The target is a nuclear transport factor 2 family protein from Dielma fastidiosa.

Target sequence: MIEEFLNNFYDCLHFSQNEAFPAERFASLFAEHAVLIEHQPHGFQTLSAAEFIASMNAYQAEMIGTFHERQTNFQVSEEAGVLIVDSDYEKQINDQHFTGTNHMILTEIQGQLKIISIVF

Starting binder: MTEEQVERAVELFEKVKDIEDDDEKADKAMDLLLDNGVIEEKYREPNKTIFLQMLPFGFEVAAIHILAYLDAVRAAENQ

The predicted pose of the binder on its target:
């Protein structure tokens, strides 16, 4: 279940000249009121899922090229109905490569896994 | 969630900052959330789990994650 969820998550994180970012599909992975927290040199920036999606759409509109992100490793634990996921990724933006980790909290909402929050 | 809710939760967590044992720190943090009406008993264990995981990122990050969890599960209960 979680491995399939993570596959779907990373399958959404792409766009190119011929393939648009699948914003609605990506949004469906998040719980209502979910938050994303981005590491900054001076602290953290908090974004809603909608704000993150808007930034991806804006980035796609301004960029000529390709973007994709893929998982390179993951660890999962479950306690008290909460899934704790540390998912390592490699991001490619045209010819540039970046690595990082998505620290995710998930839980089942009405029988479906949903992302509550991501620190990245 | 609101900025006031985050600030209130952080204020409560600051009261446990000097507890060295993380499990004890988390238990006392959950006591404070319960005593101040932030959470119900049924959410104690999920929120303790989240607190422990997010503690390395600081109290504000932990509070944000806990409140995001509460918003989601409470919204689902109202449907």
């Amino acid at each position: 279940m979680i491995e399939e969820f993570l596959n779907n998550f990373y399958d959404c994180l792409h766009f190119s000249q011929n393939e648009a970012f699948p914003a609605e599909r990506f949004a469906s992975l998040f719980a209502e009121h979910a938050v994303l927290i981005e590491h900054q040199p001076h602290g953290f920036q908090t974004l809603s899922a909608a704000e993150f999606i808007a930034s991806m759409n804006a980035y796609q509109a301004e960029m000529i090229g390709t973007f994709h992100e893929r998982q390179t490793n993951f660890q999962v634990s479950e306690e008290a109905g909460v899934l704790i996921v540390d998912s390592d990724y490699e991001k490619q933006i045209n010819d540039q490569h970046f690595t990082g980790t998505n620290h995710m909290i998930l839980t089942e909402i009405q029988g479906q896994l949903k992302i509550i929050s991501i620190v990245f | 969630m609101t900025e006031e809710q985050v600030e209130r939760a952080v204020e409560l967590f600051e009261k446990v900052k000097d507890i060295e044992d993380d499990d004890e720190k988390a238990d006392k943090a959950m006591d404070l959330l319960l005593d101040n009406g932030v959470i119900e008993e049924k959410y104690r264990e999920p929120n303790k789990t989240i607190f422990l995981q997010m503690l390395p990122f600081g109290f504000e990050v932990a509070a944000i994650h806990i409140l995001a969890y509460l918003d989601a599960v409470r919204a689902a209960e109202n449907q």

All structures and binding outcomes here are computed predictions, not measurements.

Step 1 swaps P46→L + T49→F in the binder, and the predicted grip is looser than before. In helix 3, L46 trades proline's contact with target A80 for E79 and I84, while F49 only grazes target I84, where threonine packed. The pose shifts and binder I50 and M54 leave target I105, perhaps displaced by the added bulk. The starting design remains the running best.

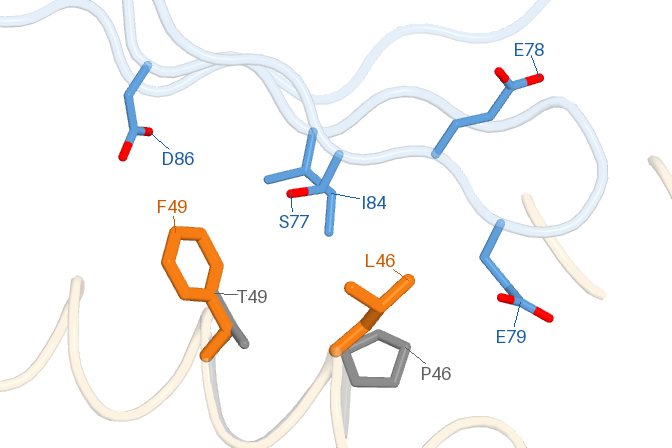
P46→L + T49→F near target E79, I84 and D86, with the old binder laid onto the new pose; old side chains are gray, new ones orange and target residues blue. Only one of the repeated predictions is pictured each time, with dashes for its possible hydrogen bonds; the text goes by what most predictions agree on, which may be fewer bonds.

Step 2, F57→W + A68→L: likely a far poorer binder than the running best. Binder F57 had nestled among target H39, F44, H103 and V119, and A68 against target V35. The variant has no reliable pose; both swaps add volume and may overfill these sites.

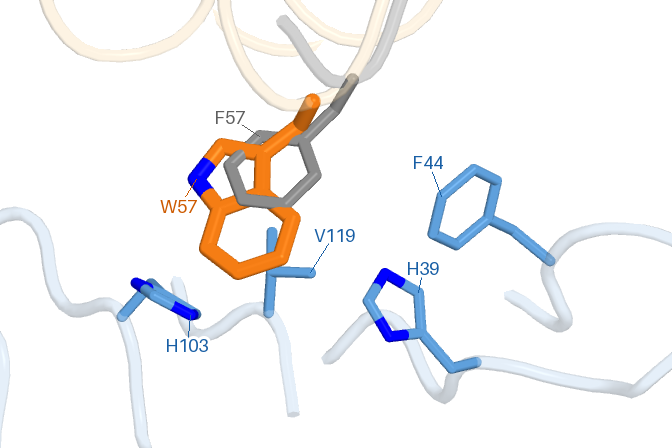
F57→W overlaid on the earlier pose, among target H39, F44, H103 and V119.

In step 3, what I50→V + V61→R does is sharply reduce predicted binding. Binder I50 had rested on target I105, and V61 on target F44. No dependable placement emerges, possibly because one swap shortens a hydrophobic contact and the other brings charge into a nonpolar patch.

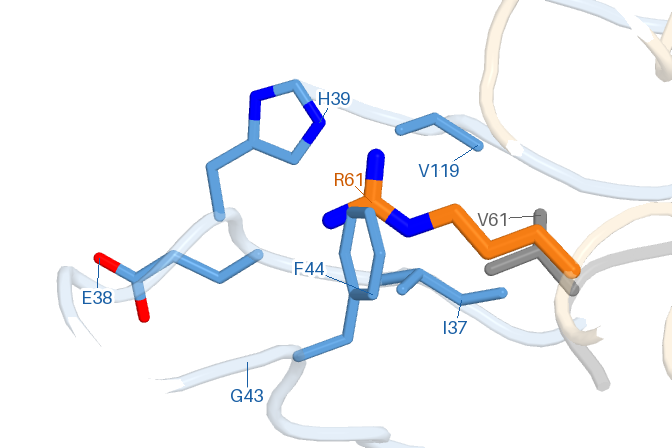
V61→R on the earlier pose, near target I37, F44 and V119.

Step 4 tries H65→N + Y69→V + A75→K, and modelled engagement falls far below the running best. N65 keeps the hydrogen bond to target S117 but loses histidine's packing on target I37. V69 meets target V119 instead of T107. Binder A75 had skimmed target E32, whereas K75 forms a salt bridge with target D86. These new contacts belong to a different pose, so they do not simply add to the old interface.

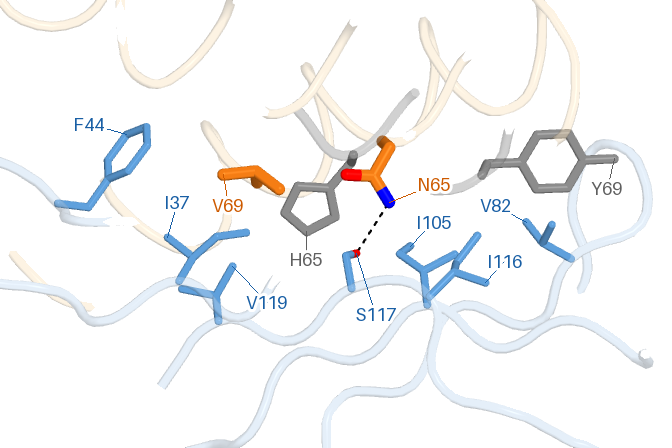
H65→N + Y69→V with target I37, S117 and V119.

Step 5's I50→Y + D71→N + V73→F variant has a much looser predicted grip. Binder I50 had contacted target I105 and D71 target H33, while V73 hardly reached target I109. The new rings may crowd the interface, but the pose is too uncertain to tell.

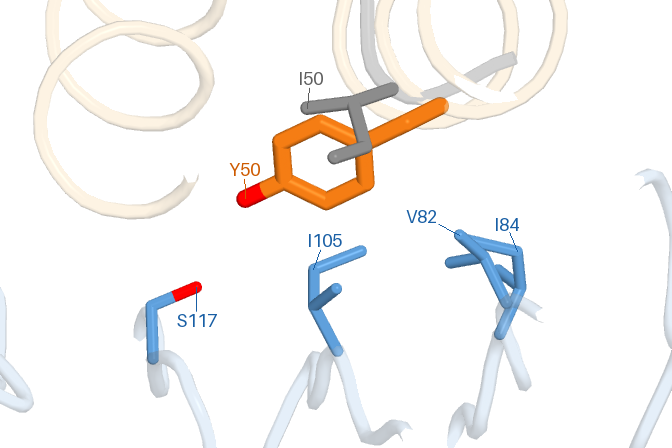
I50→Y on the earlier pose, beside target V82, I84 and I105.

Step 6, P46→Y + Q53→L + A72→K: likely a much weaker binder. Binder P46 had lain against target A80 and Q53 against target I84, with A72 just short of target I109 and I116. The variant cannot be placed reliably; a long, charged lysine may suit that nonpolar spot poorly.

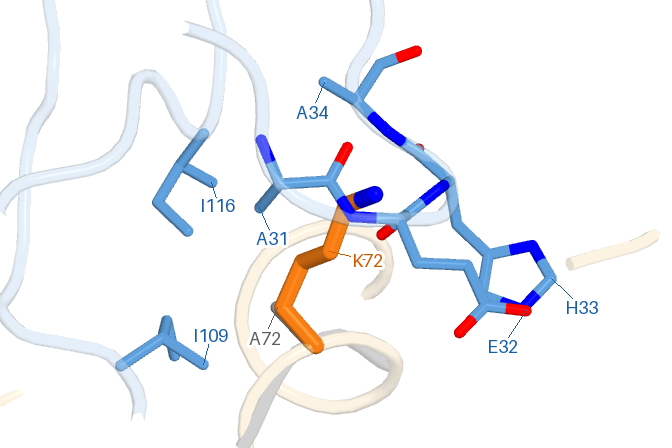
A72→K on the earlier pose, near target A31, I109 and I116.

In step 7, I64→W + A68→F greatly reduces predicted binding. Both original residues had leaned on target V35, and I64 also on target I37. No trustworthy pose results, suggesting that this face of helix 4 lies too close to the target for a pair of large rings.

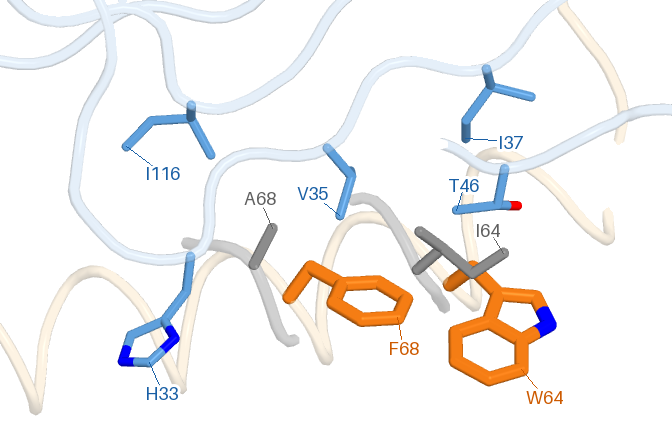
I64→W + A68→F on the earlier pose, facing target V35, I37 and T46.

Step 8 makes V61→A + Y69→R + D71→T, and computed engagement is far lower. The original side chains had met target F44, T107 and H33, respectively. With all of these altered and the new placement unresolved, no single swap can take the blame.

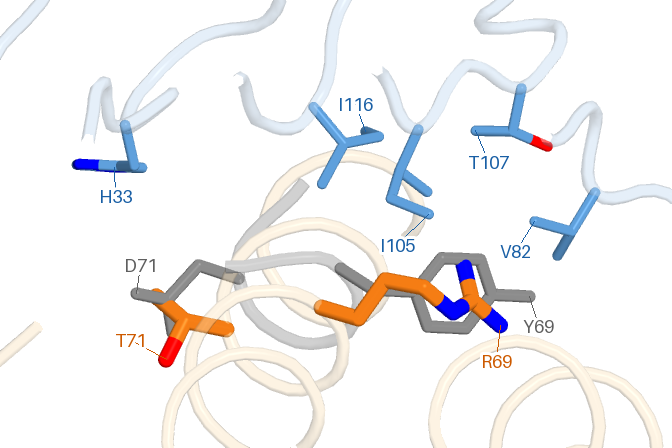
Y69→R + D71→T on the earlier pose, near target H33, V82 and T107.

Step 9's A68→L + Y69→E variant is expected to hold far more loosely. Binder A68 had sat on target V35 and Y69 on target T107, and no convincing pose replaces that arrangement. Leucine may be too large, and glutamate puts a charge where a ring packed.

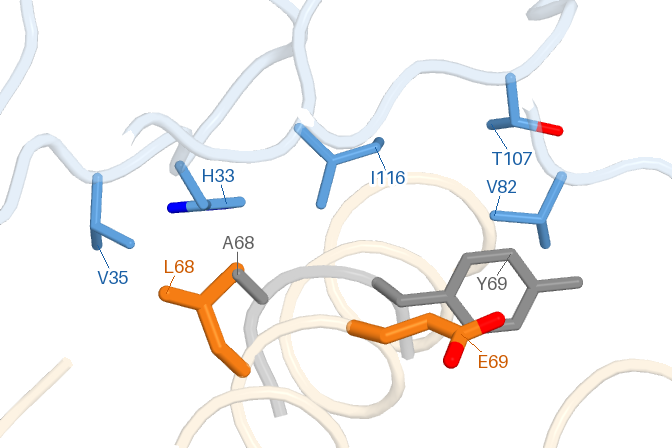
A68→L + Y69→E on the earlier pose, beside target V35, V82 and T107.

Step 10, T49→H + D71→S + Q79→L: likely far poorer than the running best. H49 still meets target I84, but S71 loses target H33 and L79 loses the hydrogen bond to target Q110. Binder H65 and Y69 also leave target I37 and T107, so helix 4 may be less securely anchored.

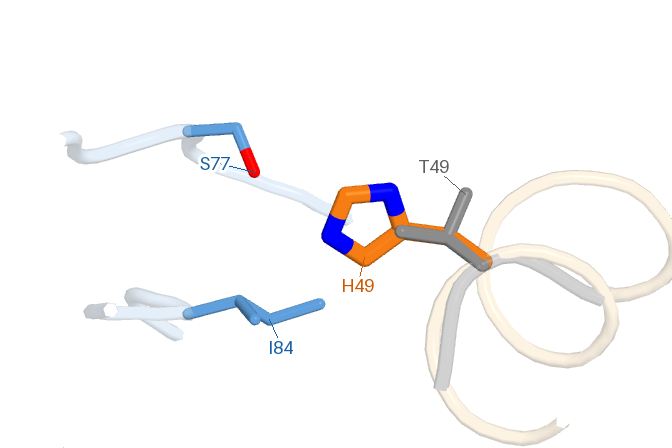
T49→H near target S77 and I84, with the old binder laid onto the new pose.

In step 11, what N47→V + T49→A does is boost predicted binding. Position 47 makes no lasting target contact either way. A49 rests on target E79 instead of I84, and binder Y69 gains target V82. The smaller residue may let helix 3 settle more comfortably, though an indirect effect of V47 is possible. This variant becomes the running best.

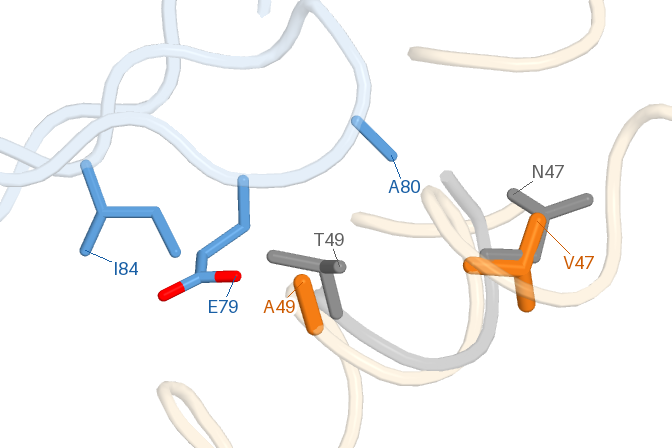
N47→V + T49→A with target E79, A80 and I84.

Step 12 adds A29→G + Q53→K + I64→V, and modelled engagement improves. K53 keeps its packing on target I84 and turns glutamine's hydrogen bond with target D86 into a salt bridge, a plausible source of the gain. V64 retains target V35 and I37 but gives up F44, while position 29 stays off the interface. All three swaps carry forward.

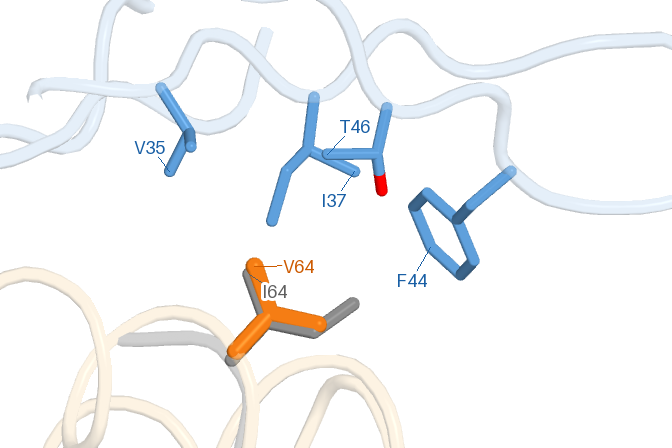
I64→V with target V35, I37, F44 and T46.

Step 13's M54→E + F57→P + A72→T variant has a far looser predicted grip. Binder M54 and F57 had together covered target F44, H103, I105 and V119; neither replacement keeps a stable contact. T72 sits more firmly on target A31 and I109, apparently too little to offset the lost hydrophobic packing. Proline may also distort helix 3.

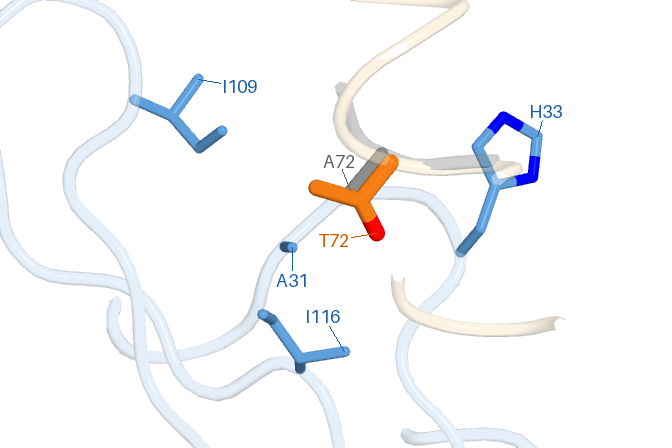
A72→T with target A31, H33, I109 and I116.

Step 14, D71→R + A72→I + A76→S: likely a poorer binder. R71 adds a hydrogen bond to target H33, and I72 and S76 press on target I109, which the alanines only brushed. However, binder V61 loses target V119 and Y69 loses target T107. Extra bulk near the end of helix 4 may disturb packing further up.

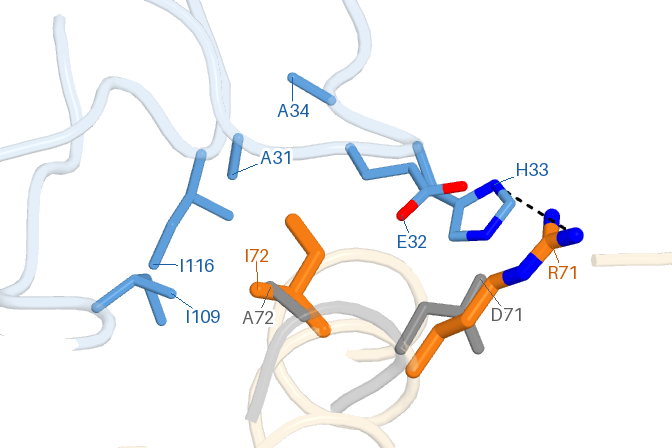
D71→R + A72→I with target A31, H33, I109 and I116.

In step 15, E60→P + H65→S + A76→E strengthens predicted binding. S65 sheds histidine's packing but keeps the hydrogen bond to target S117. Where alanine scarcely reached, E76 lies against target I109 and Q110 and hydrogen-bonds to the Q110 backbone. Position 60 stays clear of the target. Binder K53, A68 and A72 gain target I105, V35 and I109, respectively, suggesting a closer fit. This is the new running best.

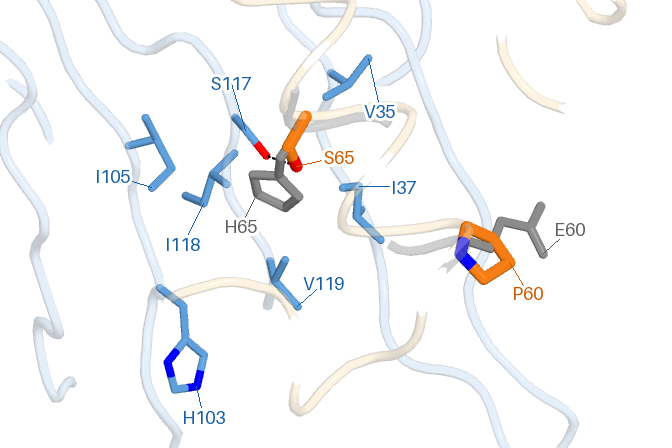
E60→P + H65→S with target I37, S117, I118 and V119.

Step 16 tries S65→R + Y69→F + A72→G, and computed engagement drops steeply. Binder S65 had bonded to target S117, Y69 had covered target V82 and T107, and A72 had met target I109. The new pose is uncertain; arginine may not fit in serine's space, and glycine may weaken the helix.

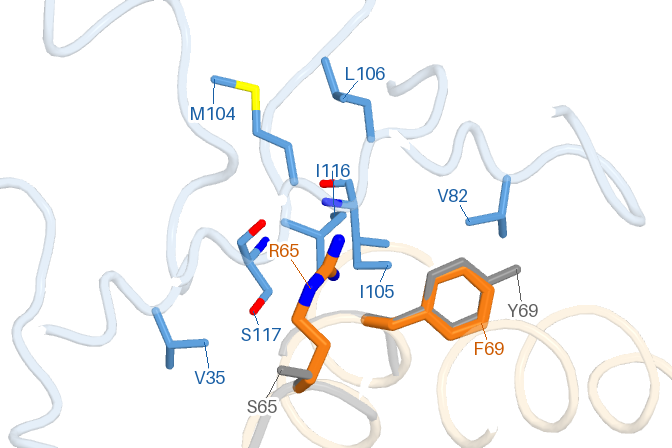
S65→R + Y69→F on the earlier pose, near target V82, I105 and S117.

Step 17's V38→I + A49→V variant has a predicted grip about as tight as before. Loop position 38 remains off the interface. V49 keeps target E79 and adds V82 and I84, but the extra packing brings no evident benefit. The running best is unchanged.

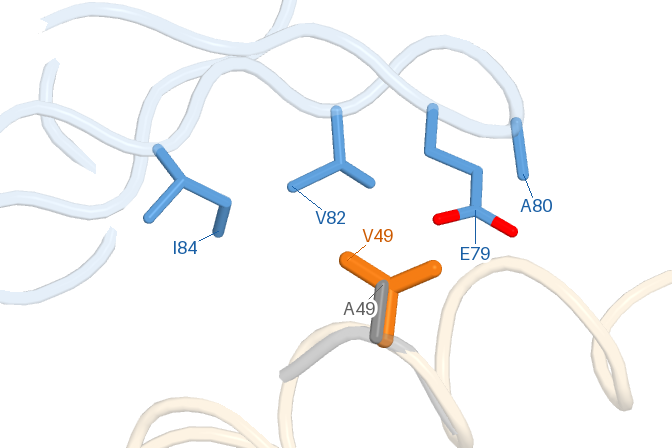
A49→V with target E79, A80, V82 and I84.

Step 18, E45→G + V64→L + A68→G: likely weaker than the running best. L64 moves from target V35 and I37 to T46, G68 only grazes target V35, and binder A72 loses target I109. Position 45 skims target A80 either way. Thinner packing over target V35 may explain the loss, as may two more glycines in helices.

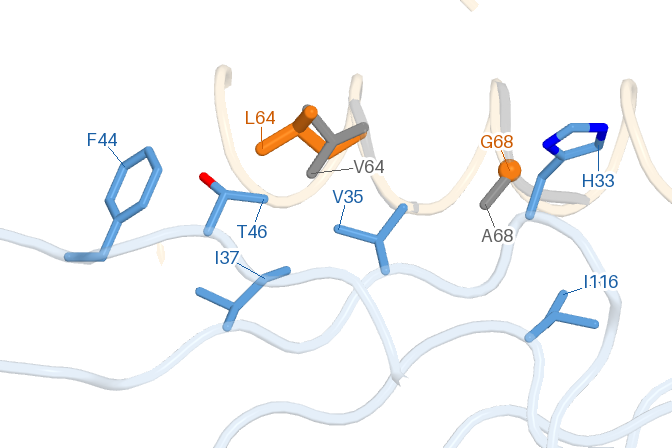
V64→L + A68→G with target V35, I37 and T46.

In step 19, V61→A + Y69→A reduces predicted binding. Binder V61 had packed against target I37 and F44, whereas A61 just brushes I37. A69 meets target I116 in place of V82 and T107, and binder A72 loses target I109. The alanines seem too short to cover these surfaces.

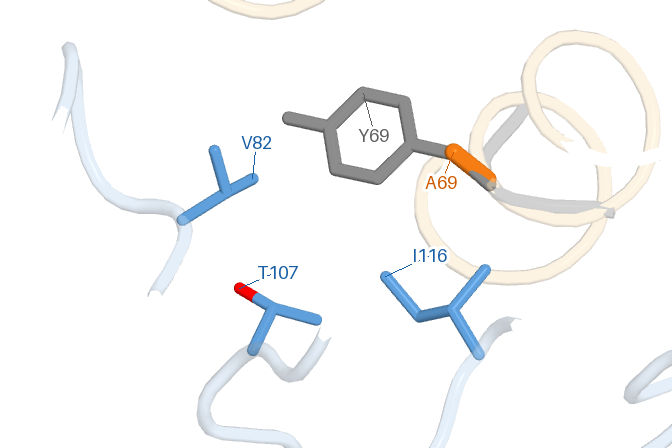
Y69→A with target V82, T107 and I116.

The best design overall comes from step 15 and carries A29→G + N47→V + T49→A + Q53→K + E60→P + I64→V + H65→S + A76→E. It is predicted to bind far better than the start, with a confidently modelled interface.

Final binder: MTEEQVERAVELFEKVKDIEDDDEKADKGMDLLLDNGVIEEKYREPVKAIFLKMLPFGFPVAAVSILAYLDAVRAEENQ

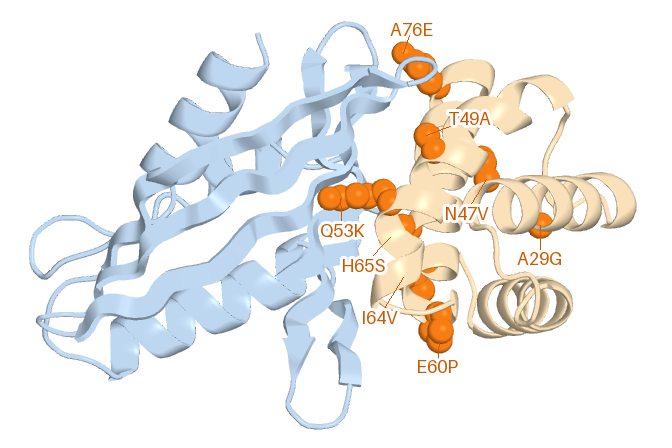
The whole final complex, with the target pale blue, the binder pale orange and side chains that differ from the start as orange spheres.

The predictions favor a binder that lays helices 3 and 4 across the target's largely hydrophobic strands. Because swaps always came in groups, preferences at single positions are inferences. At the centre, binder I50, M54 and F57 supply sizeable nonpolar side chains for target I105, V119, H103 and F44. Binder V61 and V64 offer medium, branched ones for target V35, I37 and F44, and binder Y69 spans target V82 and T107. Small residues suit the close approaches: alanine at binder positions 68 and 72, and alanine or valine at 49.

The favored polar residues each have a partner: binder K53 with target D86, binder S65 with target S117, binder D71 with target H33, and binder E76 and Q79 with target Q110. The predictions argue against charging or trimming the hydrophobic centre, replacing Y69, enlarging P46, and putting either bulk or glycine at 68 or 72. Added contacts alone do not ensure better predicted binding, particularly when they cost packing elsewhere.